The binder covers a surface of the regulatory protein RecX formed by helices and their adjoining loops, where a small hydrophobic patch lies among arginines and acidic residues. All structures and binding effects described here come from computation, and none has been measured.

Target sequence: MAFESGKATQGGDGDRPSSRDDAIRLLARREYSRHEIESRLSAKGHAHEDVAACLDALAEQGLQSDERFAEHFVRSRIQRGQGPRKVRAELDQRGVARETATQALEDAEVDWYQLAAETLARRFSGPGDAPKGRAKRERFLAGRGFEFDQIKHALAHAWDAPEDD

Starting design, a 68-residue minibinder: MSSPSTEELLELIRRRNRIWAEYLEGLEELRRFFAGEAGGREKFERASELLRKAAEARMEVVRREAER

Structure prediction before any mutation:
């Protein structure tokens, strides 16, 4: 005895964009991770197997790439003065594999110590006069996702005069 | 005002991917220039041109995407 397969099979299937069409609309706006597209297409009611097949084809064609997404993401976040812990956490939240995230961070060739110092100097005009000032600067960089040694370096050097080289 | 076809959107994606690849190539050529590799001046001039082109094309793609 066949049941009607539920509300998801009702309605103008012929009128709705395919999984491919919807994915292409997303990708035309920006790079997306595979996981991000899967989530958005599932929320629109596309079947799991249709979404998976669609994304496999788009990846084979180079139209979707977690590697390229991570490259874009890392460079964009570095420009905002974000540290490695936050960038990794955000890539993980978007479903980017650990190896892919690590490779993108390595390929960007970031001097995280210098970035922390520059980021601190853009936000604060000086090291601060009191322990509360130091703690505020530490919390700022920690919130940006910098590691302890990077924060320590930045506090020591962010307002140093540039050395002649 | 017509919505872009799927094929028009595909061309935008491919163009952005090419621009991104050119941008990364330009960064690498610039890095080689500052590392003092042979042909550094020529590489610097080429890398500067690639970065300028990529920046211009990237701004156009971003602007079109932001329209909707």
């Amino acid at each position: 005895m066949a049941f009607e397969s539920g509300k998801a099979t009702q309605g103008g299937d012929g009128d709705r964009p395919s999984s491919r069409d919807d994915a292409i609309r997303l990708l035309a706006r920006r790079e997306y991770s595979r996981h991000e597209i899967e989530s958005r297409l599932s929320a629109k009611g596309h079947a799991h197997e249709d979404v998976a097949a669609c994304l496999d084809a788009l990846a084979e064609q180079g139209l979707q790439s977690d590697e390229r997404f991570a490259e874009h993401f890392v460079r964009s976040r570095i420009q905002r003065g974000q540290g490695p812990r936050k960038v990794r956490a955000e890539l993980d939240q978007r479903g980017v594999a650990r190896e892919t995230a690590t490779q993108a961070l390595e390929d960007a060739e970031v001097d995280w110590y210098q970035l922390a110092a520059e980021t601190l100097a853009r936000r604060f005009s000086g090291p601060g006069d009191a322990p509360k000032g130091r703690a505020k600067r530490e919390r700022f960089l920690a919130g940006r996702g910098f590691e302890f040694d990077q924060i320590k370096h930045a506090l020591a050097h962010a307002w140093d005069a540039p050395e002649d080289d | 005002m017509s919505s872009p076809s799927t094929e028009e959107l595909l061309e935008l994606i491919r163009r952005r991917n090419r621009i991104w690849a050119e941008y990364l190539e330009g960064l690498e050529e610039l890095r080689r220039f500052f590392a003092g590799e042979a042909g550094g001046r020529e590489k610097f001039e080429r890398a500067s041109e690639l970065l300028r082109k990529a920046a211009e094309a990237r701004m156009e793609v971003v602007r079109r995407e932001a329209e909707r």

At the start, the binder's first helix carries the interface. Its Thr6, Leu9, Leu10 and Ile13 gather around target Ile24. Farther along, binder Arg16, Asn17 and Trp20 mix hydrogen bonding with side-chain packing, Leu24 meets target Arg75, and Arg31 pairs with target Glu109. Each step makes one mutation in the working design, the best binder so far, and is judged against it.

## Step 1: Leu9 to Met

Mutating binder Leu9 to Met leaves predicted affinity essentially unchanged. Methionine, similarly hydrophobic but more flexible, rests against the same target residues, Ile24, Arg25 and Ala28. Elsewhere, binder Arg16 gains a salt bridge to target Glu31, and binder Thr6 loses its hydrogen bond to target Asp21. Leucine stays.

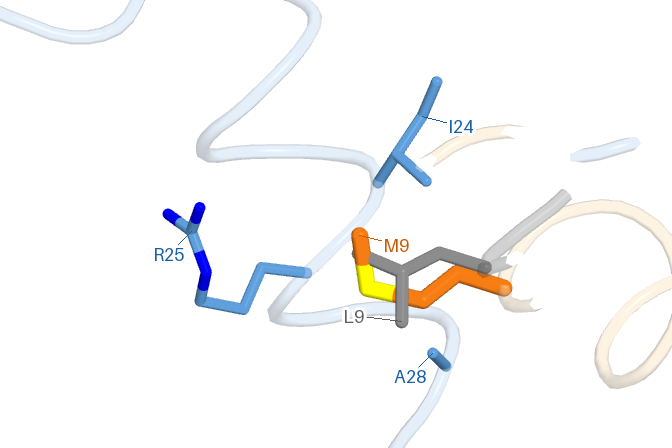
Leu9 to Met beside target Ile24, Arg25 and Ala28, with the old side chain in gray, the new one in orange and target residues in blue. Each close-up shows one of several predicted models, with close polar atoms joined by dashes; a bond that most other predictions lack is treated as absent in the text.

## Step 2: Ile13 to Leu

With binder Ile13 changed to Leu, predicted affinity decreases sharply. Isoleucine sits amid the hydrophobic patch of target Ile24, Leu27, Ala28 and Leu63, and the variant cannot be placed reliably. The two side chains differ only in where they branch, so shape probably matters here. Isoleucine is retained.

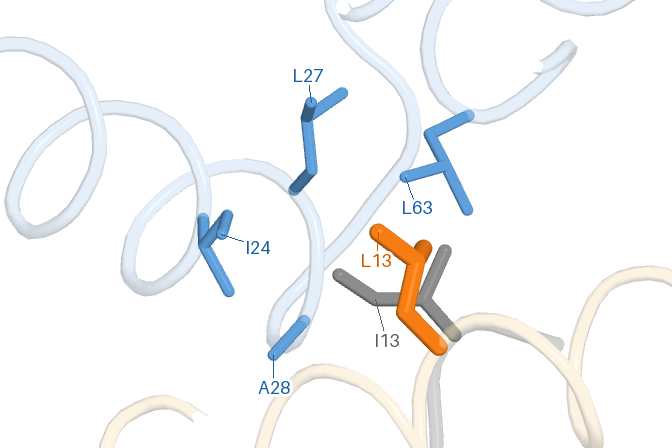
Ile13 to Leu among target Ile24, Leu27, Ala28 and Leu63.

## Step 3: Leu9 to Val

Predicted affinity decreases when binder Leu9 becomes Val. The variant's position on the target is uncertain, so the fate of leucine's contacts with target Ile24, Arg25 and Ala28 is unknown. Valine branches right next to the backbone, which may suit this helical site poorly. The mutation is dropped.

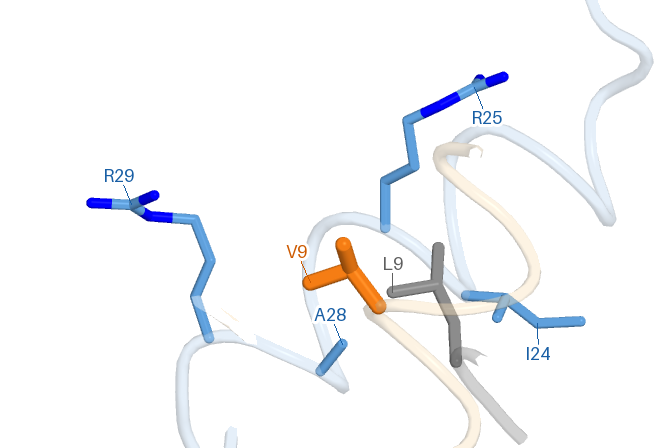
Leu9 to Val, with the variant laid onto the earlier design's pose, near target Ile24, Arg25, Ala28 and Arg29.

## Step 4: Leu24 to His

Replacing binder Leu24 with His makes little difference to predicted affinity. Leucine leans on target Arg75, whereas histidine hydrogen-bonds to target Glu71. Binder Arg16 gains the salt bridge to target Glu31, but binder Arg31 loses its own to Glu109, and binder Arg58 comes near the like-charged target Arg75. Gains and losses may cancel, and leucine remains.

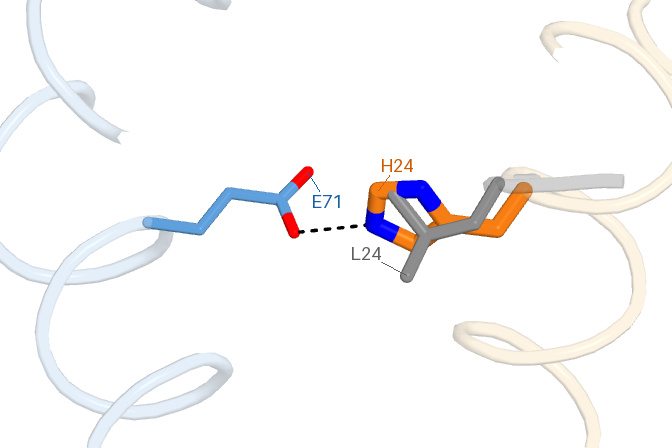
Leu24 to His beside target Glu71, with the old binder laid onto the new pose.

## Step 5: Asn17 to Glu

Binder Asn17 to Glu decreases predicted affinity. Asparagine hydrogen-bonds to the backbone of target Gly62 and to Arg68, while the variant has no dependable placement. Although glutamate could in principle pair with that arginine, it cannot donate a hydrogen bond and may be repelled by nearby target Glu31. It is not adopted.

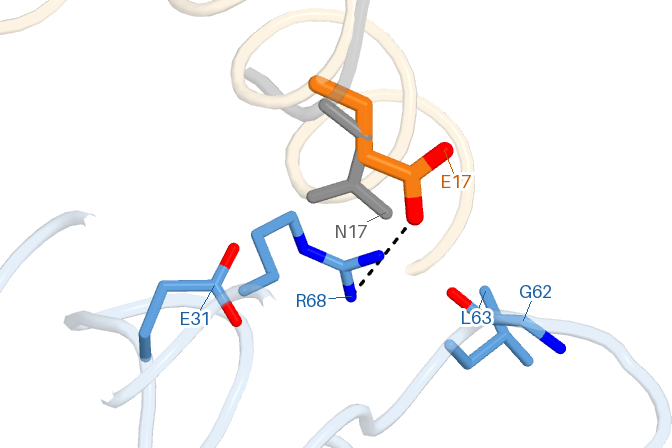
Asn17 to Glu near target Glu31, Gly62, Leu63 and Arg68.

## Step 6: Arg16 to Gln

When binder Arg16 is mutated to Gln, predicted affinity decreases. Arginine hydrogen-bonds to the backbone of target Leu27 and lies along Arg30. The variant's binding mode is unresolved, but a shorter, neutral side chain plausibly serves that backbone carbonyl less well. Arginine is kept.

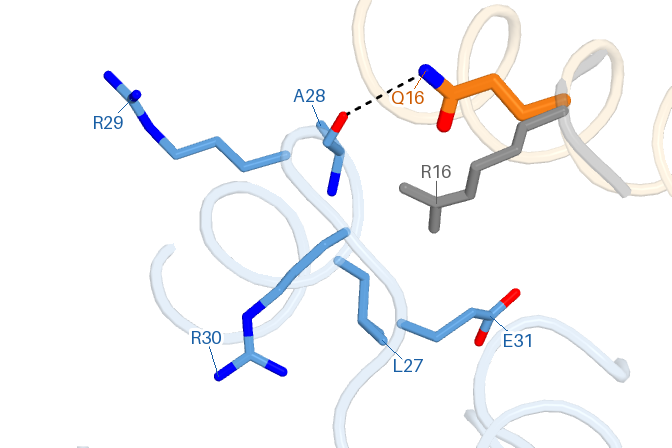
Arg16 to Gln beside target Leu27, Ala28, Arg29, Arg30 and Glu31.

## Step 7: Arg16 to Trp

Changing binder Arg16 to Trp decreases predicted affinity. Again no reliable complex emerges. Tryptophan offers bulk and a hydrogen-bond donor, but its rigid, uncharged rings probably cannot reproduce arginine's reach past target Arg30 to the Leu27 backbone. The working design is unchanged.

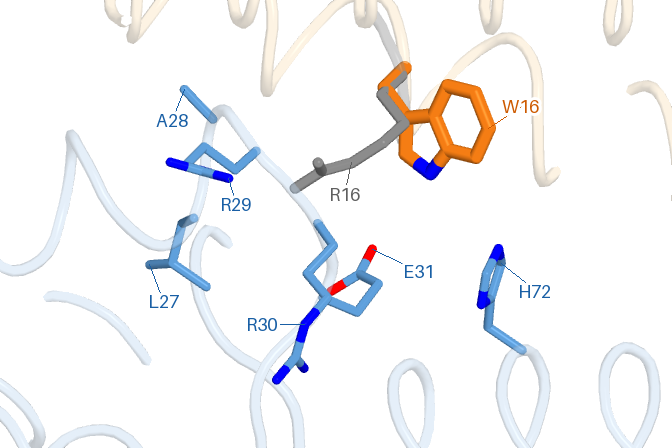
Arg16 to Trp near target Leu27 through Glu31 and His72.

## Step 8: Asn17 to Tyr

A large decrease in predicted affinity follows the mutation of binder Asn17 to Tyr. No trustworthy arrangement replaces asparagine's hydrogen bonds to target Gly62 and Arg68. The long, hydroxyl-tipped side chain may not fit between these residues, and it is discarded.

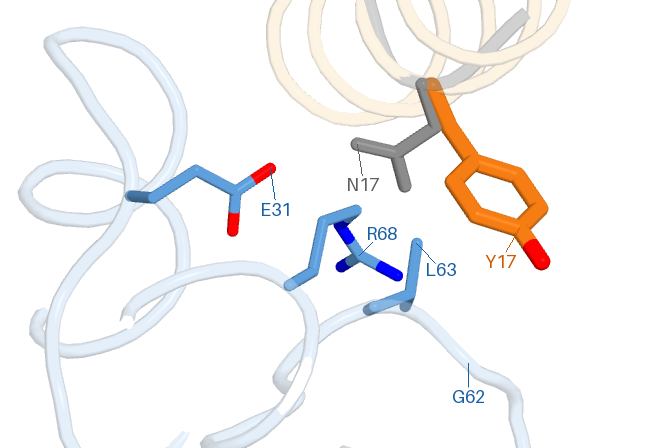
Asn17 to Tyr near target Glu31, Gly62, Leu63 and Arg68.

## Step 9: Trp20 to Leu

Predicted affinity decreases with Leu in place of binder Trp20. Tryptophan spreads across target Arg68, Glu71, His72 and Arg75 and hydrogen-bonds to Glu71. The variant's placement is in doubt, but leucine probably covers too little of this surface and lacks the aromatic face that arginines favor. Tryptophan stays.

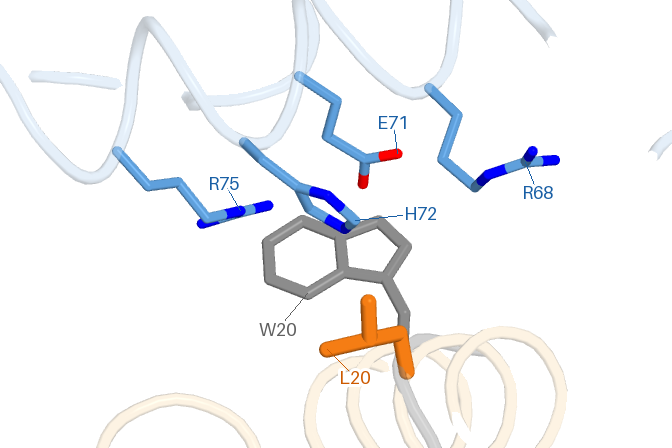
Trp20 to Leu against target Arg68, Glu71, His72 and Arg75.

## Step 10: Asn17 to His

Mutating binder Asn17 to His increases predicted affinity. Histidine gives up the hydrogen bond to the target Gly62 backbone, keeps the one to Arg68, adds one to Glu31, and nestles against Leu63 and Arg68. A compact ring seems to suit this partly hydrophobic, partly charged site.

Nearby, binder Ile13 loses touch with target Leu63, and binder Trp20 with target Arg68. Binder Arg16 forms the salt bridge to target Glu31, although this also appears in steps 1 and 4 without net benefit. His17 enters the working design.

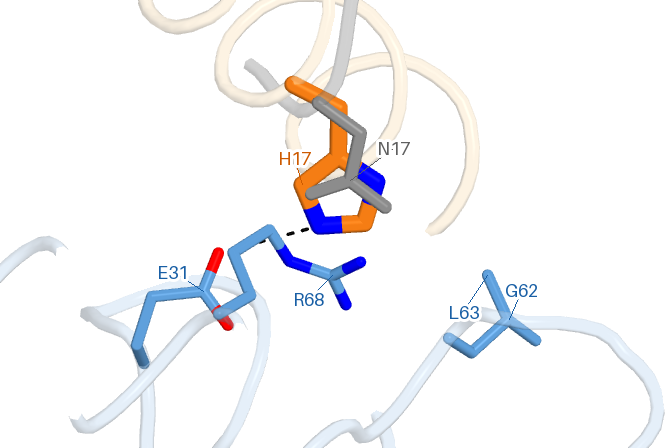
Asn17 to His among target Glu31, Gly62, Leu63 and Arg68.

## Step 11: Ile13 to Leu

In the His17 background, binder Ile13 to Leu decreases predicted affinity steeply. Isoleucine now contacts target Ile24, Leu27 and Ala28, and the leucine variant once more lacks a credible placement. The repeated result strengthens the inference that this patch selects for shape as well as hydrophobicity. Ile13 is kept.

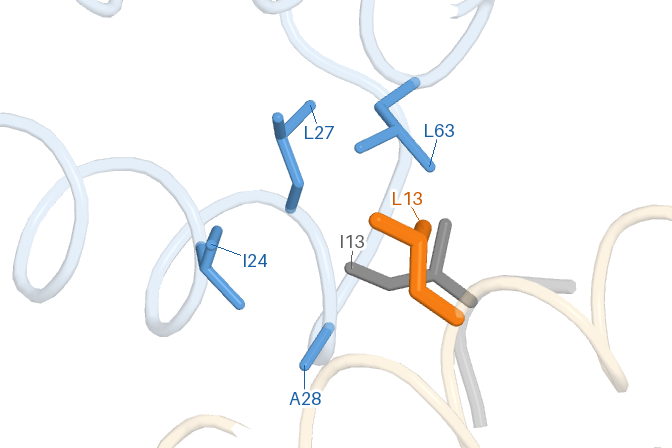
Ile13 to Leu beside target Ile24, Leu27, Ala28 and Leu63.

## Step 12: Leu9 to Val

Binder Leu9 to Val, now alongside His17, decreases predicted affinity. Valine holds on to target Ile24 but no longer reaches Arg25 or Ala28. Binder Thr6 also loses contact with target Ile24, and binder Leu24 with target Arg75, suggesting that the helix seats differently. A new salt bridge from binder Glu67 to target Arg29 evidently does not compensate, and valine is set aside.

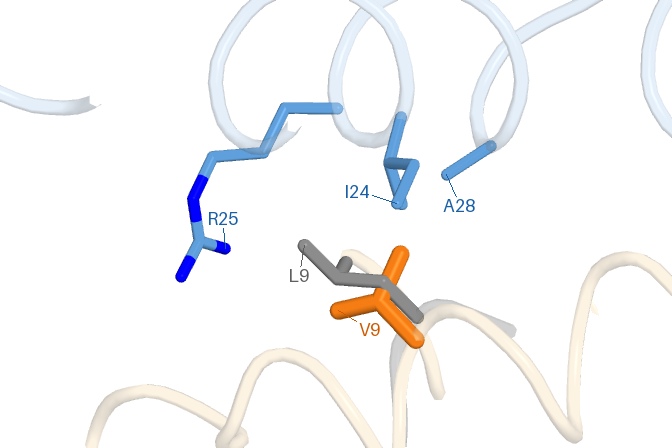
Leu9 to Val beside target Ile24, Arg25 and Ala28.

## Step 13: Leu24 to Ala

Predicted affinity holds about level when binder Leu24 is shortened to Ala. The contact with target Arg75 disappears, and alanine finds no lasting partner. Binder Trp20 loses its hydrogen bond to target Glu71, while the binder's C-terminal end picks up contacts with target Arg29 and Arg30. Together with step 4, this suggests that position 24 contributes little. Leucine remains.

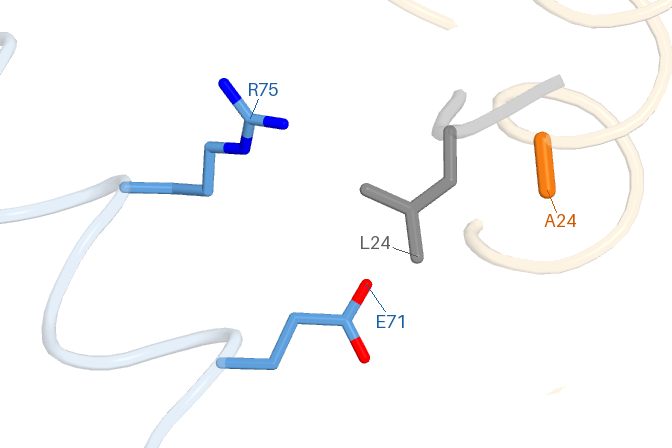
Leu24 to Ala near target Glu71 and Arg75.

## Step 14: Arg16 to Thr

With Thr replacing binder Arg16, predicted affinity decreases greatly. In the working design, arginine bonds to the target Leu27 backbone, lies against Arg30 and forms a salt bridge with Glu31. The variant cannot be positioned with confidence, but short, neutral threonine is unlikely to do all this. Every replacement tried here removes the long, positive side chain, and none is kept.

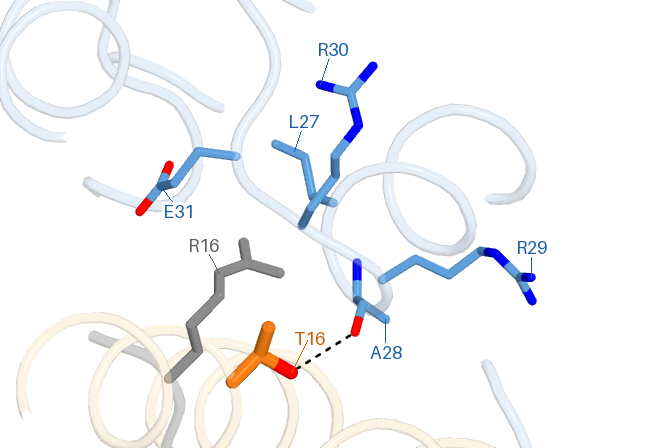
Arg16 to Thr beside target Leu27, Ala28, Arg29, Arg30 and Glu31.

## Step 15: His17 to Phe

Exchanging binder His17 for Phe has no appreciable effect on predicted affinity. Phenylalanine preserves the packing against target Leu63 and Arg68 but makes neither hydrogen bond to Glu31 or Arg68. Ring packing may therefore matter more than those bonds, and tyrosine's result in step 8 may stem from its extra hydroxyl. Histidine is retained.

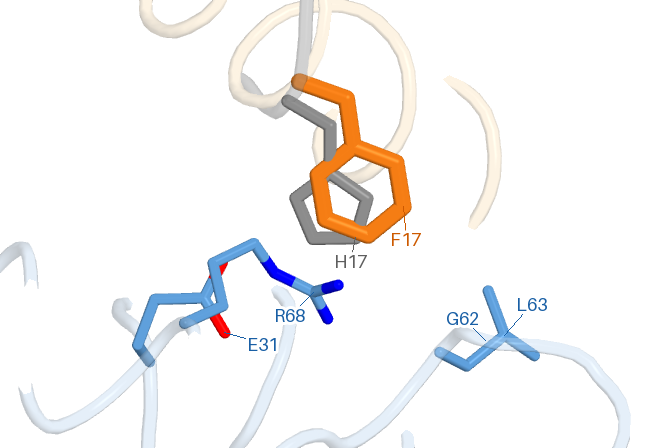
His17 to Phe among target Glu31, Gly62, Leu63 and Arg68.

## Step 16: Thr6 to Tyr

Mutation of binder Thr6 to Tyr decreases predicted affinity. Both side chains touch target Ile24, but the hydrogen bond moves from target Asp21 to Arg20. The Asp21 bond is lost without net cost in step 1, so this exchange is an incomplete explanation, and tyrosine's bulk may also count. Threonine stays.

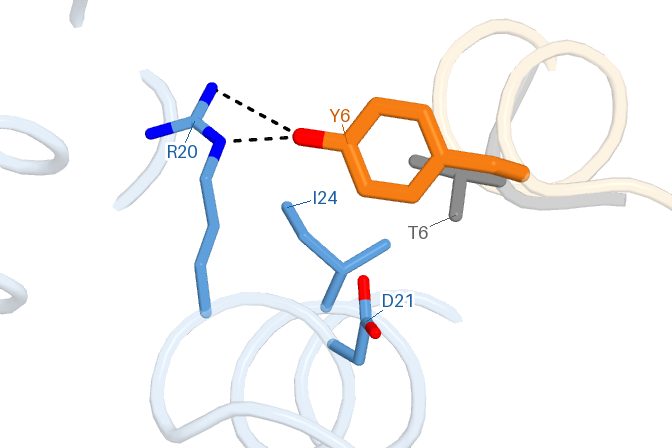
Thr6 to Tyr near target Arg20, Asp21 and Ile24.

## Step 17: Leu9 to Ser

When binder Leu9 becomes Ser, predicted affinity increases substantially. Serine only grazes target Ile24, Arg25 and Ala28, so its own contacts do not explain the gain. Elsewhere, binder Arg16 adds a hydrogen bond to the target Ala28 backbone and binder Arg52 forms one with target Gln79, although binder Glu42 approaches the like-charged target Asp164.

A small, unbranched side chain may let the binder settle more favorably than leucine, methionine or valine allows. The new Arg16 bond is unlikely to suffice alone, since it also forms with valine in step 12. Ser9 joins His17 in the working design.

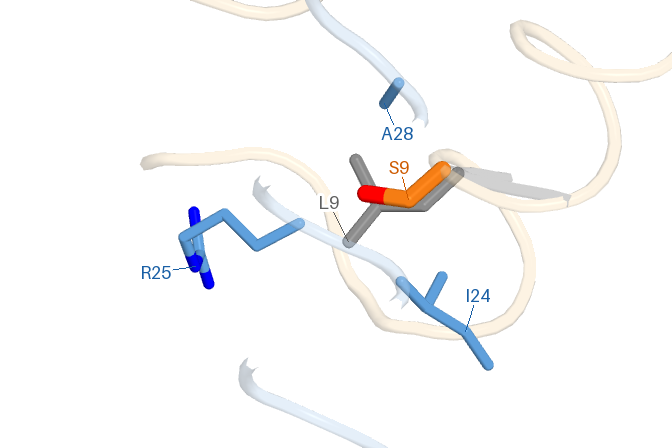
Leu9 to Ser beside target Ile24, Arg25 and Ala28.

## Step 18: Glu67 to Asp

Predicted affinity decreases markedly on changing Glu67, in the binder's second helix, to Asp. Glutamate rests against target Arg29, whereas the shorter aspartate makes no persistent contact, and the binder shifts. Binder Leu12 now touches target Ala28, but binder His17 leaves target Leu63 and binder Arg52 loses its bond to target Gln79. With the charge unchanged, lost reach or aspartate's weaker helix preference may be responsible. Glutamate is kept.

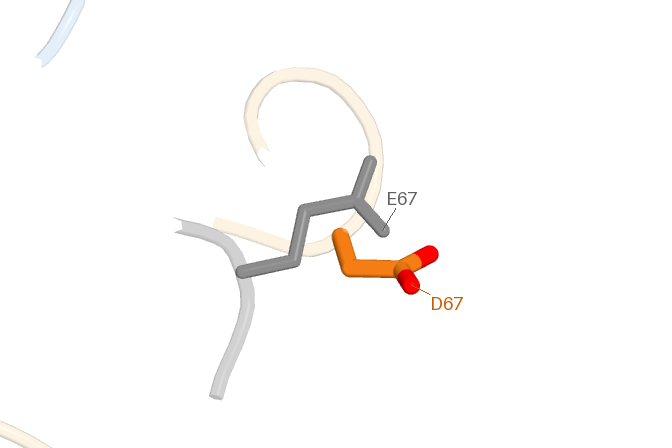
Glu67 to Asp, with the old binder laid onto the new pose and no target residue close enough to be drawn.

## The final design

The best design overall carries Asn17 to His and Leu9 to Ser. Its predicted affinity is far above that of the starting design, and its interface is modelled with confidence.

Final sequence: MSSPSTEESLELIRRRHRIWAEYLEGLEELRRFFAGEAGGREKFERASELLRKAAEARMEVVRREAER

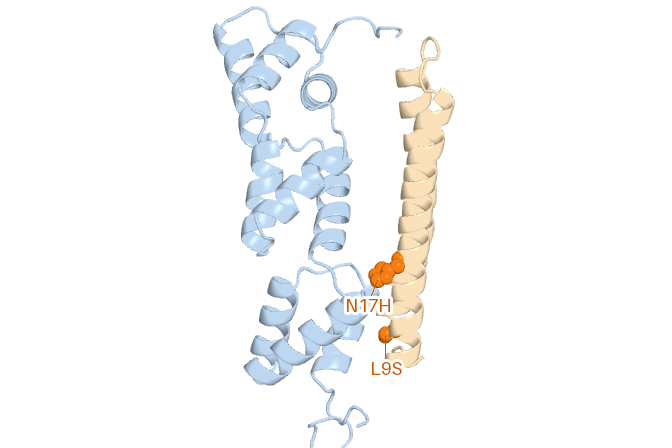
The whole final complex, with the target in pale blue, the binder in pale orange and the side chains that differ from the start as orange spheres.

## What the predictions favor

Against RecX, the predictions favor a helix anchored by binder positions 13, 16, 17 and 20. Position 13 prefers isoleucine on the patch of target Ile24, Leu27 and Ala28. Position 16 needs arginine's apparent combination of length and charge to engage the target's Leu27 and Ala28 backbone and Glu31. Position 17 takes a compact ring, histidine or phenylalanine, against target Leu63 and Arg68, and position 20 favors a broad tryptophan over target Glu71, His72 and Arg75.

Around these anchors, the binder does best with a small serine at 9, threonine at 6 and a glutamate at 67 that reaches target Arg29. Position 24 tolerates both histidine and alanine. Binder Leu10 also lies on the hydrophobic patch, but its contribution is untested.

The predictions argue against tyrosine at 6, valine at 9, neutral replacements at 16, glutamate or tyrosine at 17, and leucine at 20. Even seemingly conservative mutations, leucine at 13 and aspartate at 67, carry large predicted costs on this surface.